Q: The starting design is a nanobody against GspG, the major pseudopilin of the type II secretion system in Pseudomonadota.

Target: MIIALLAGFVGPRIFSNVDSAKEKTALRQMHSLADALGQYRLDTGSYPTESQGLNALTEQPSDSTSWHGPYLTQQVPLDPWGNPYQWHNPTREKNSVNEVDITSGGKDGNSIVYGF

Nanobody: QVQLVESGGGSVQAGGSLRLSCAASGVTSGIDGMGWFRQAPGKQREFVAAIGWTGPFRYYADSVKGRFTITRDNAKNTMYLQMDSLKPEDTAVYYCNALVATSSGDDEDYWGQGTQVTVSS

This is the structural model for those sequences.
Amino acid sequence: MIIALLAGFVGPRIFSNVDSAKEKTALRQMHSLADALGQYRLDTGSYPTESQGLNALTEQPSDSTSWHGPYLTQQVPLDPWGNPYQWHNPTREKNSVNEVDITSGGKDGNSIVYGF
Amino acid sequence: QVQLVESGGGSVQAGGSLRLSCAASGVTSGIDGMGWFRQAPGKQREFVAAIGWTGPFRYYADSVKGRFTITRDNAKNTMYLQMDSLKPEDTAVYYCNALVATSSGDDEDYWGQGTQVTVSS
């Protein structure tokens, strides 16, 4: 499944001045976060609010009895460029059929958006 | 033989919208991803947006994030670029790019002929 997941990778041509290993790491981290968010939703019935953020994956919200986390084995990672992943609920991608997104700013302002 | 056919370019005033399309034909081994690059007069070609042909990933240059949206229609082998809130700085020739899988396992890089987008103030 990891190889199939990376089938969406468009290679160094998009990031000609970027370390492709960092891009691949970001894609794997974002997929792992999306999986955890899916488990959160299965338990609680919704994704975390934008203000609750990705920390809801590791810290039980005060009002939730349906939370059965943690949904990650460690803290929410930074992206490979040292920046927090952004959580958007609803998605900030205009004209999208997706409900939510996770976004990395990437390197040199080339953002990577994982919408679902 | 793989061919990329771009459409939807034109002239628009600042603040307007355009929708670019790029249809891929002749693909036998599959598309790994498609994207848009642009080149303004006197400048190097720069990345605009890209989309993986499977999975949930989309890529945007910061200069267009929040204004442009890339989508795909896998059944038609076509990607789209919705360009909103256009600025004169977006004036360029926009090129479609496709990464097409080969039988040897490598990807081949294909380019369209480009479509002009002109944004006047």

How does it sit?

A: Every structure and outcome here is a computer prediction, with nothing measured. Numbering runs sequentially along each chain, and residues are the nanobody's unless marked as the target's.

CDR2 and the adjoining framework lie along target strand Ser111 to Tyr114, with Arg58 and Tyr60 pairing backbone to backbone. In CDR3, Leu99 and Asp109 meet the target loop around Arg13. Each round makes swaps in the template, the best design so far.

Q: Describe the change in predicted affinity from p.Gly33Ile with p.Arg58Met.

A: Gly33, in CDR1, grazes target Val10; Arg58 forms a salt bridge with target Glu93 and a backbone hydrogen bond with target Val113. Predicted affinity falls sharply. No reliable pose emerges, and this round cannot separate the swaps.

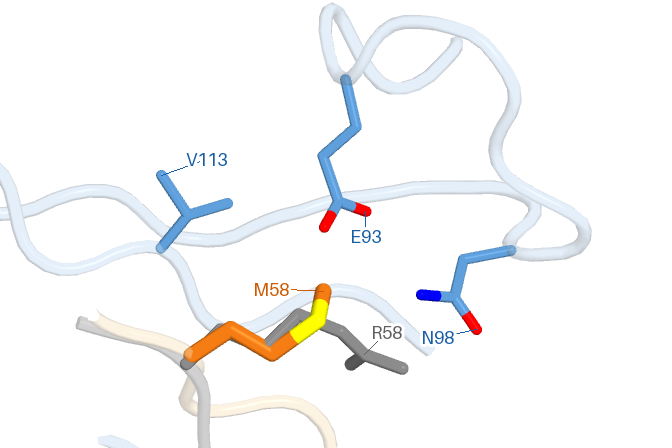
Here p.Arg58Met appears with the old side chain gray, the new orange, and target Glu93, Asn98 and Val113 blue. In every panel, a dashed line is a polar contact in that particular model; only those that persist from model to model count as bonds in the text.

Q: Assess whether p.Gly33Ile alone damages binding.

A: Gly33 has only that light touch on target Val10. Predicted binding suffers badly. Without a dependable pose the cause is unclear, but this swap suffices to upset the starting design.

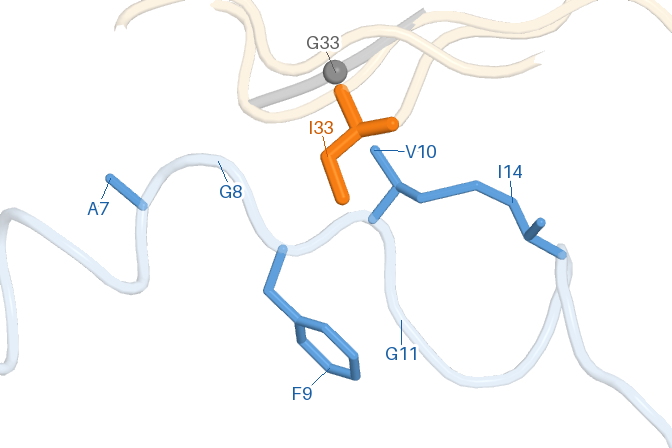
The p.Gly33Ile variant is overlaid on the earlier pose, near target Phe9, Val10 and Gly11.

Q: Characterise the effect of p.Phe57Val.

A: Phe57, in CDR2, rests against target Leu27, Met30, Ile112 and Tyr114. The effect is favourable: predicted binding improves, and this becomes the template. Val57 keeps target Leu27 and Tyr114, while Asp107 gains a backbone hydrogen bond to target Arg13. A smaller hydrophobic group may let the nanobody settle better.

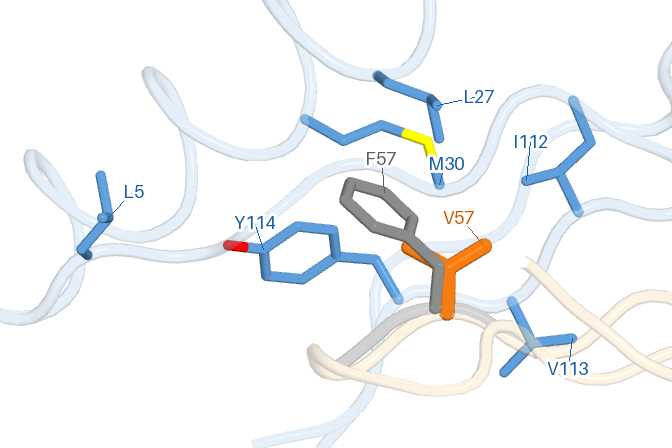
The p.Phe57Val swap is shown with target Leu27, Met30, Ile112 and Tyr114.

Q: How should p.Gly33Ile rank against this new template?

A: Here Gly33 has no lasting target contact. The variant is predicted to rank below the template. Ile33 reaches target Gly11 and Pro12, so the added contacts do not explain the loss.

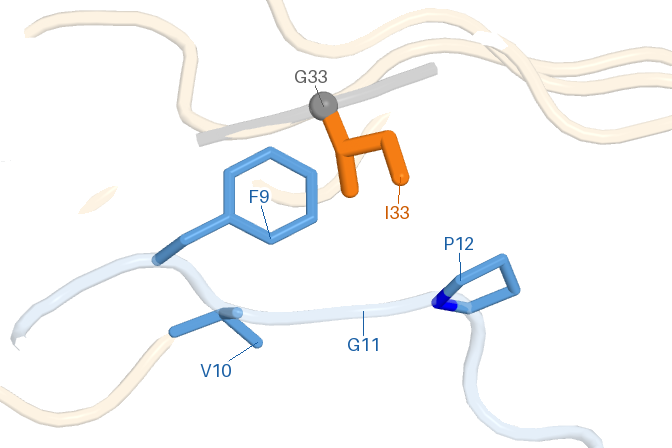
The p.Gly33Ile swap appears beside target Gly11 and Pro12.

Q: What happens to predicted affinity with p.Val57Leu, p.Tyr59Thr and p.Asp107Gln?

A: Val57 touches target Leu27 and Tyr114. Tyr59 lies against target Gly11, Phe15 and Ile112 and hydrogen-bonds to target Glu23; Asp107 bonds to target Arg13. Predicted affinity falls steeply, leaving no trustworthy pose. Losing tyrosine's broad ring could contribute, though no swap is isolated.

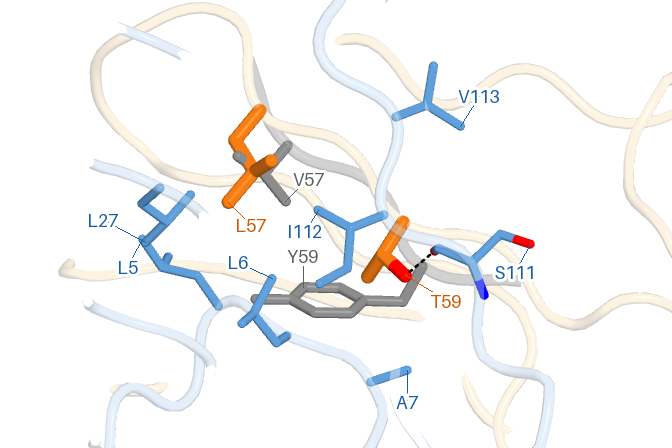
Swaps p.Tyr59Thr and p.Val57Leu are drawn with target Leu27 and Ile112.

Q: Does p.Gly55Leu damage binding?

A: Gly55, in CDR2, makes no consistent contact. Predicted binding does suffer. Leu55 only brushes target Ala4, Leu5, His31 and Tyr114, while Pro56 loses its packing against target Tyr114, and Asp109 against target Arg13. Glancing contacts seem a poor trade for those.

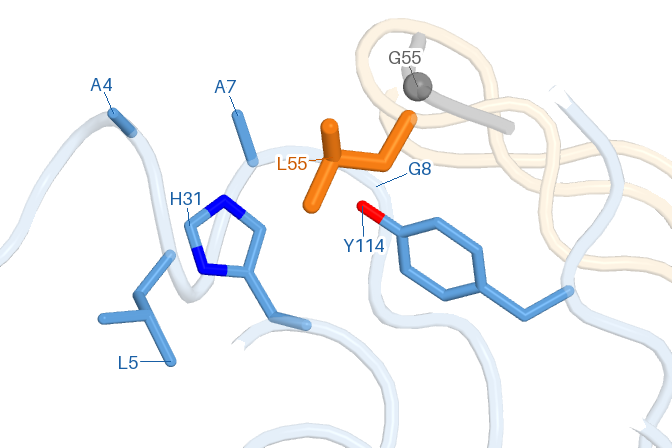
The p.Gly55Leu swap sits among target Ala4, Leu5, His31 and Tyr114.

Q: Characterise p.Arg58Asp, p.Tyr59Leu and p.Leu99Val together.

A: Arg58 pairs with target Glu93, Tyr59 bonds to target Glu23, and Leu99 skims target Val10 and Arg13. The prediction is strongly unfavourable, with no settled pose. Aspartate might repel target Glu93, but the other swaps could matter as much.

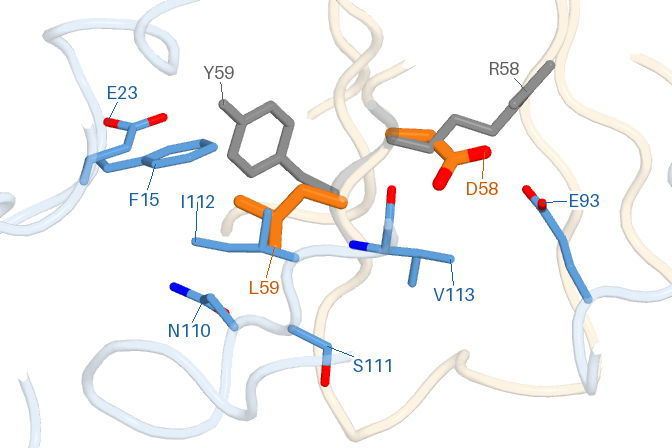
Swaps p.Tyr59Leu and p.Arg58Asp are overlaid on the earlier pose, near target Phe15, Glu23 and Glu93.

Q: Where does p.Gly33Ile with p.Leu99Gln rank?

A: Gly33 lacks a steady partner, and Leu99 just skims target Val10 and Arg13. Predicted binding ranks above the template, so both swaps carry forward. Ile33 nestles against target Gly11 and Pro12; Gln99 hydrogen-bonds to the backbone of target Gly11 and Arg13. Since Ile33 alone hurts, glutamine's amide probably makes the difference, by itself or in partnership.

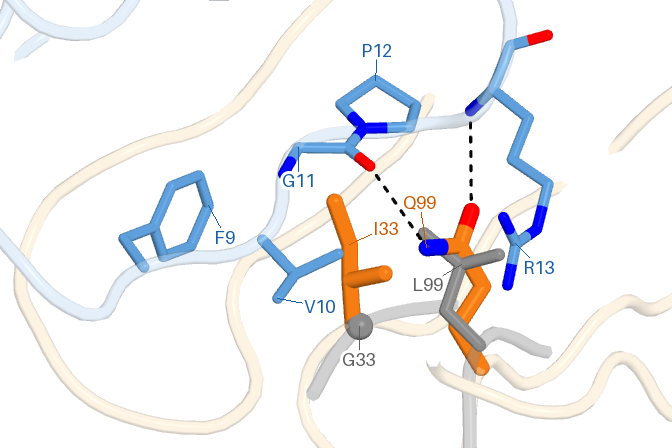
Swaps p.Leu99Gln and p.Gly33Ile face target Gly11, Pro12 and Arg13.

Q: Describe how predicted affinity responds to p.Tyr59Leu with p.Asp107Ile.

A: Tyr59 now contacts target Pro12, Phe15, Glu23 and Ile112, and Asp107 bonds to target Arg13. Predicted affinity drops a long way, and the pose is uncertain. Leucine cannot reproduce tyrosine's hydrogen bond to target Glu23, one possible cause.

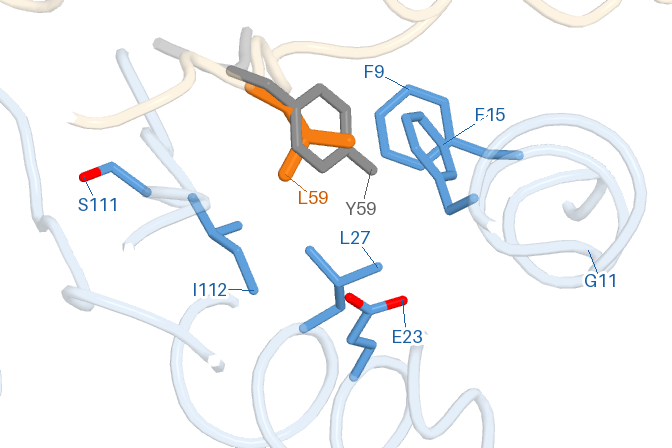
The p.Tyr59Leu swap is shown with target Phe15, Glu23 and Ile112.

Q: Assess whether p.Val57Ile, p.Arg58His and p.Asp109Thr damage binding.

A: Val57 meets target Leu27 and Tyr114; Arg58 and Asp109 form salt bridges with target Glu93 and Arg13, respectively. Modelled binding suffers heavily. No convincing pose remains, perhaps because both charge pairs go at once.

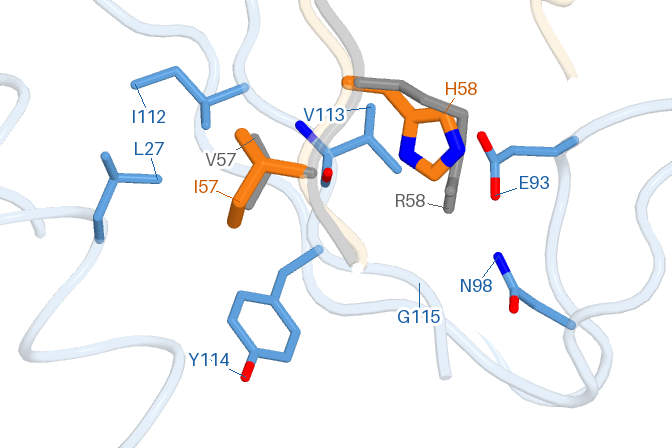
Swaps p.Arg58His and p.Val57Ile appear with target Leu27, Glu93 and Tyr114.

Q: What is the effect of p.Gly52Ser, p.Gly55Leu and p.Arg58Met?

A: Neither CDR2 glycine holds a contact; Arg58 engages target Glu93 and Val113. The effect is favourable: predicted binding improves, and all three enter the template. Ser52 grazes target Phe9, and Leu55 packs against it. Met58 gives up the salt bridge but lies along target Glu93 and Val113, keeping the backbone bond.

In the framework, Asp84 gains a salt bridge to target Lys94, while Asp62 and Thr69 lose hydrogen bonds to target Gly109 and Lys94. Covering target Phe9 may help, but Leu55 alone hurts an earlier template, so credit stays with the combination.

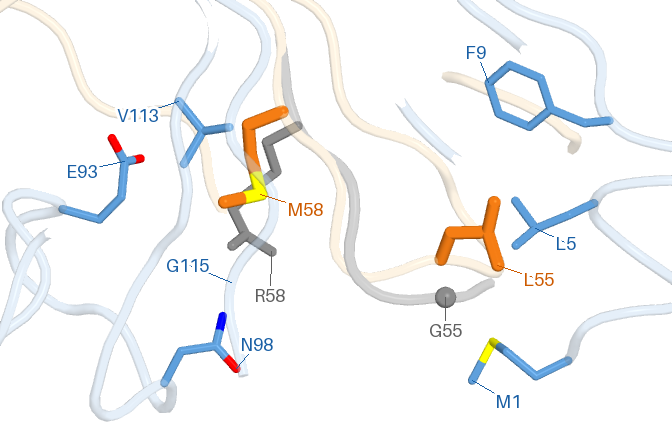
Swaps p.Arg58Met and p.Gly55Leu are drawn with target Phe9, Glu93 and Val113.

Q: How does a variant with p.Met58Arg, p.Asp107Glu and p.Asp109Glu rank?

A: Met58 lies along target Glu93 and Val113, Asp107 touches target Val10, and both aspartates engage target Arg13. It is predicted far below the template. Arg58 regains its salt bridge and Glu109 keeps one, but Glu107 scarcely reaches target Arg13, and Gln99 loses its bond to target Gly11. Longer acids may unsettle CDR3 despite the unchanged charge.

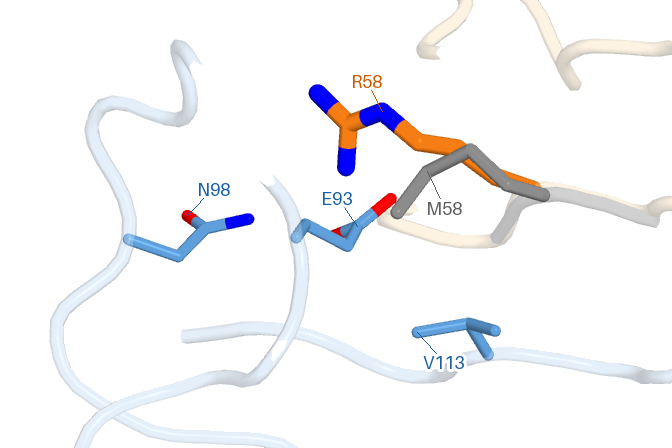
The p.Met58Arg swap lies beside target Glu93, Asn98 and Val113.

Q: Describe the predicted affinity change from p.Leu55Glu with p.Asp109Glu.

A: Leu55 covers target Phe9, and Asp109 pairs with target Arg13. Predicted affinity falls. Glu55 finds no stable partner, and Glu109 forms no salt bridge. A charged group probably suits the aromatic ring poorly, though either swap could be responsible.

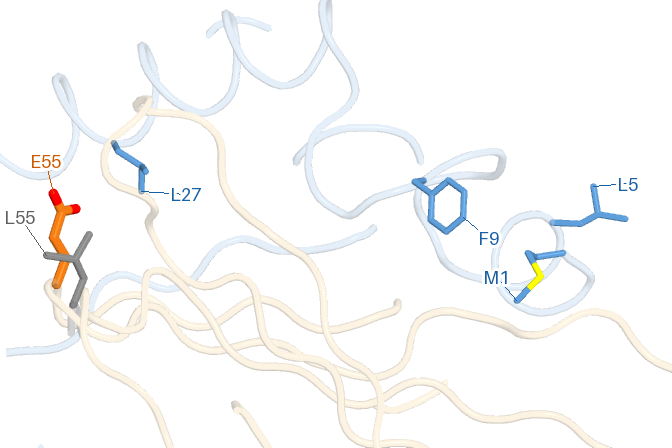
The p.Leu55Glu swap appears with target Leu5, Phe9 and Leu27.

Q: Does p.Gln99Ser damage binding?

A: Gln99 bonds to the backbone of target Gly11 and Arg13. Predicted binding does suffer. Ser99 makes no sustained contact, suggesting that polarity is insufficient without glutamine's reach.

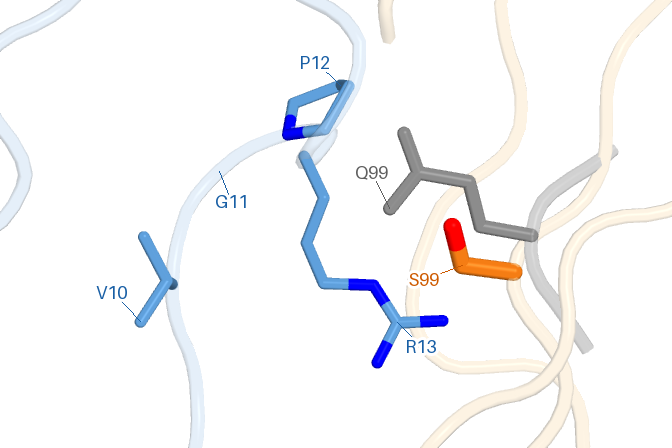
The p.Gln99Ser swap faces target Gly11, Pro12 and Arg13.

Q: Characterise the effect of p.Gln99Leu with p.Asp107Phe.

A: Gln99 holds that same backbone, and Asp107 contacts target Val10 and Arg13. The effect is very unfavourable for predicted binding. Leu99 merely brushes target Phe9 and Arg13, Phe107 has no steady partner, and Ile33 leaves target Gly11 and Pro12. This loop appears to need polar partners in CDR3.

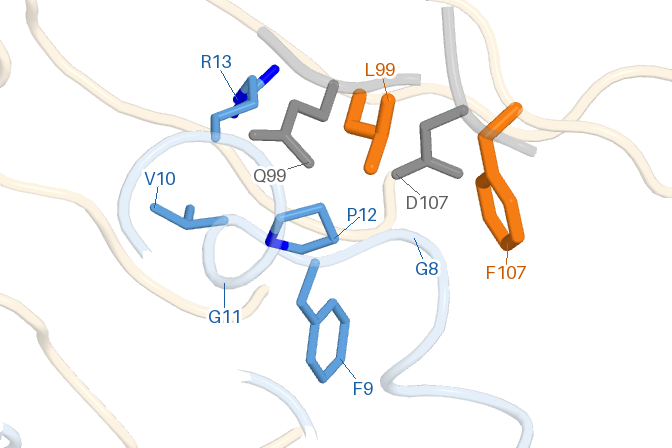
Swaps p.Gln99Leu and p.Asp107Phe are shown along target Gly8 to Arg13.

Q: How should p.Val57Ile alone be ranked?

A: Val57 sits against target Leu27 and Tyr114. The prediction puts the variant below the template. Ile57 retains both contacts, but Pro56 comes off target Tyr114, so even one extra carbon may crowd this spot.

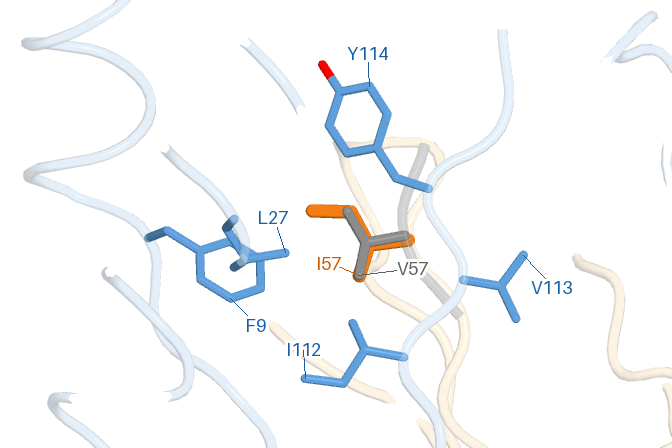
The p.Val57Ile swap is drawn beside target Leu27 and Tyr114.

Q: How does predicted affinity change with p.Ala50Met, p.Pro56Tyr and p.Asp109Glu?

A: Ala50 touches target Pro12, Pro56 meets target Tyr114 and Gly115, and Asp109 pairs with target Arg13. Predicted affinity falls greatly. Met50 adds target Ile14 and Tyr56 turns to target Val97 and Asn98, but Glu109 disengages, Gln99 loses its hydrogen bonds and Leu55 leaves target Phe9. Added CDR2 bulk may disturb the fit, although Glu109 could share the blame.

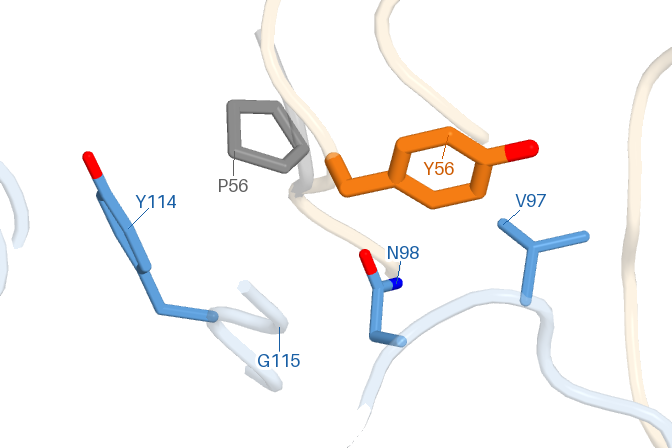
The p.Pro56Tyr swap appears among target Val97, Asn98, Tyr114 and Gly115.

Q: Assess whether p.Asp32Val, p.Gln99Tyr and p.Asp109Phe damage binding.

A: Asp32, in CDR1, touches target Val10; Gln99 and Asp109 both hold target Arg13. Computed binding suffers severely. Val32 grazes target Gly8, neither aromatic ring keeps a contact, and Asp107 also lets go. Dismantling the polar network is a likely cause.

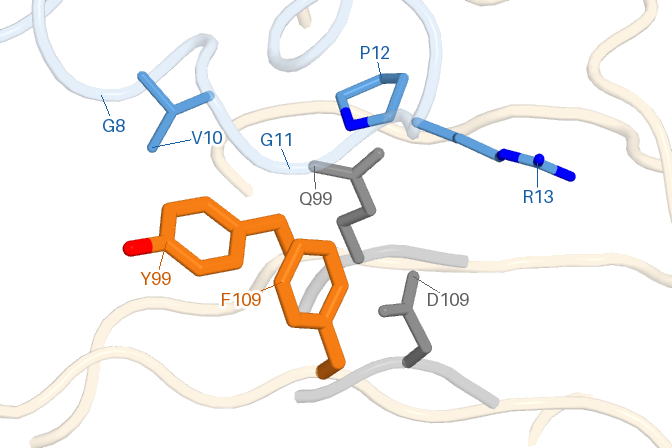
Swaps p.Gln99Tyr and p.Asp109Phe are shown with target Val10 to Arg13.

Q: Characterise the effect of p.Asp109Trp.

A: Asp109 lies against target Arg13 in a salt bridge. The predicted effect is strongly unfavourable. The pose shifts, with Trp109 taking over target Gly11 and Pro12 from Ile33. Lost charge and added bulk probably both count.

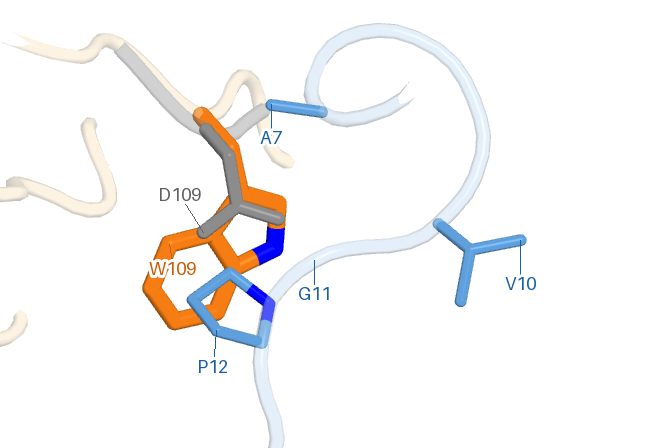
For p.Asp109Trp, the old binder is overlaid on the new pose near target Gly11 and Pro12.

Q: Which design is best overall?

A: The one carrying p.Gly33Ile, p.Gly52Ser, p.Gly55Leu, p.Phe57Val, p.Arg58Met and p.Leu99Gln. Its predicted binding is far better than the starting design's, with a confidently modelled interface.

Sequence: QVQLVESGGGSVQAGGSLRLSCAASGVTSGIDIMGWFRQAPGKQREFVAAISWTLPVMYYADSVKGRFTITRDNAKNTMYLQMDSLKPEDTAVYYCNAQVATSSGDDEDYWGQGTQVTVSS

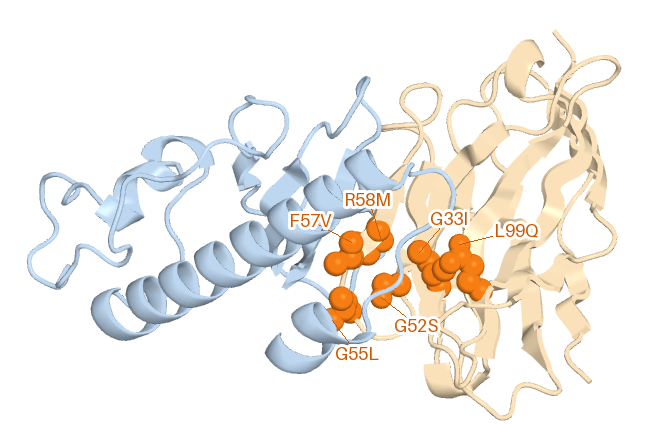
The whole final complex shows the target pale blue, the nanobody pale orange and changed side chains as orange spheres.

Q: What does this target want from a binder?

A: Around target Gly11 to Arg13, the predictions favour polar side chains of particular lengths: glutamine at 99 to reach the backbone, and short aspartates at 107 and 109. Hydrophobic Ile33 features in a gain only alongside Gln99.

Along the target strand, they favour preserved backbone pairing, compact Val57 against target Leu27 and Tyr114, and Tyr59's ring and hydroxyl. Ser52, Leu55 and Met58 are favoured as a set, with leucine covering target Phe9. The case for Tyr59 and Asp107 is less direct, since neither changes alone.

They argue against larger residues at 57, a short or nonpolar residue at 99, and longer or aromatic replacements for those CDR3 aspartates, even when the charge is kept.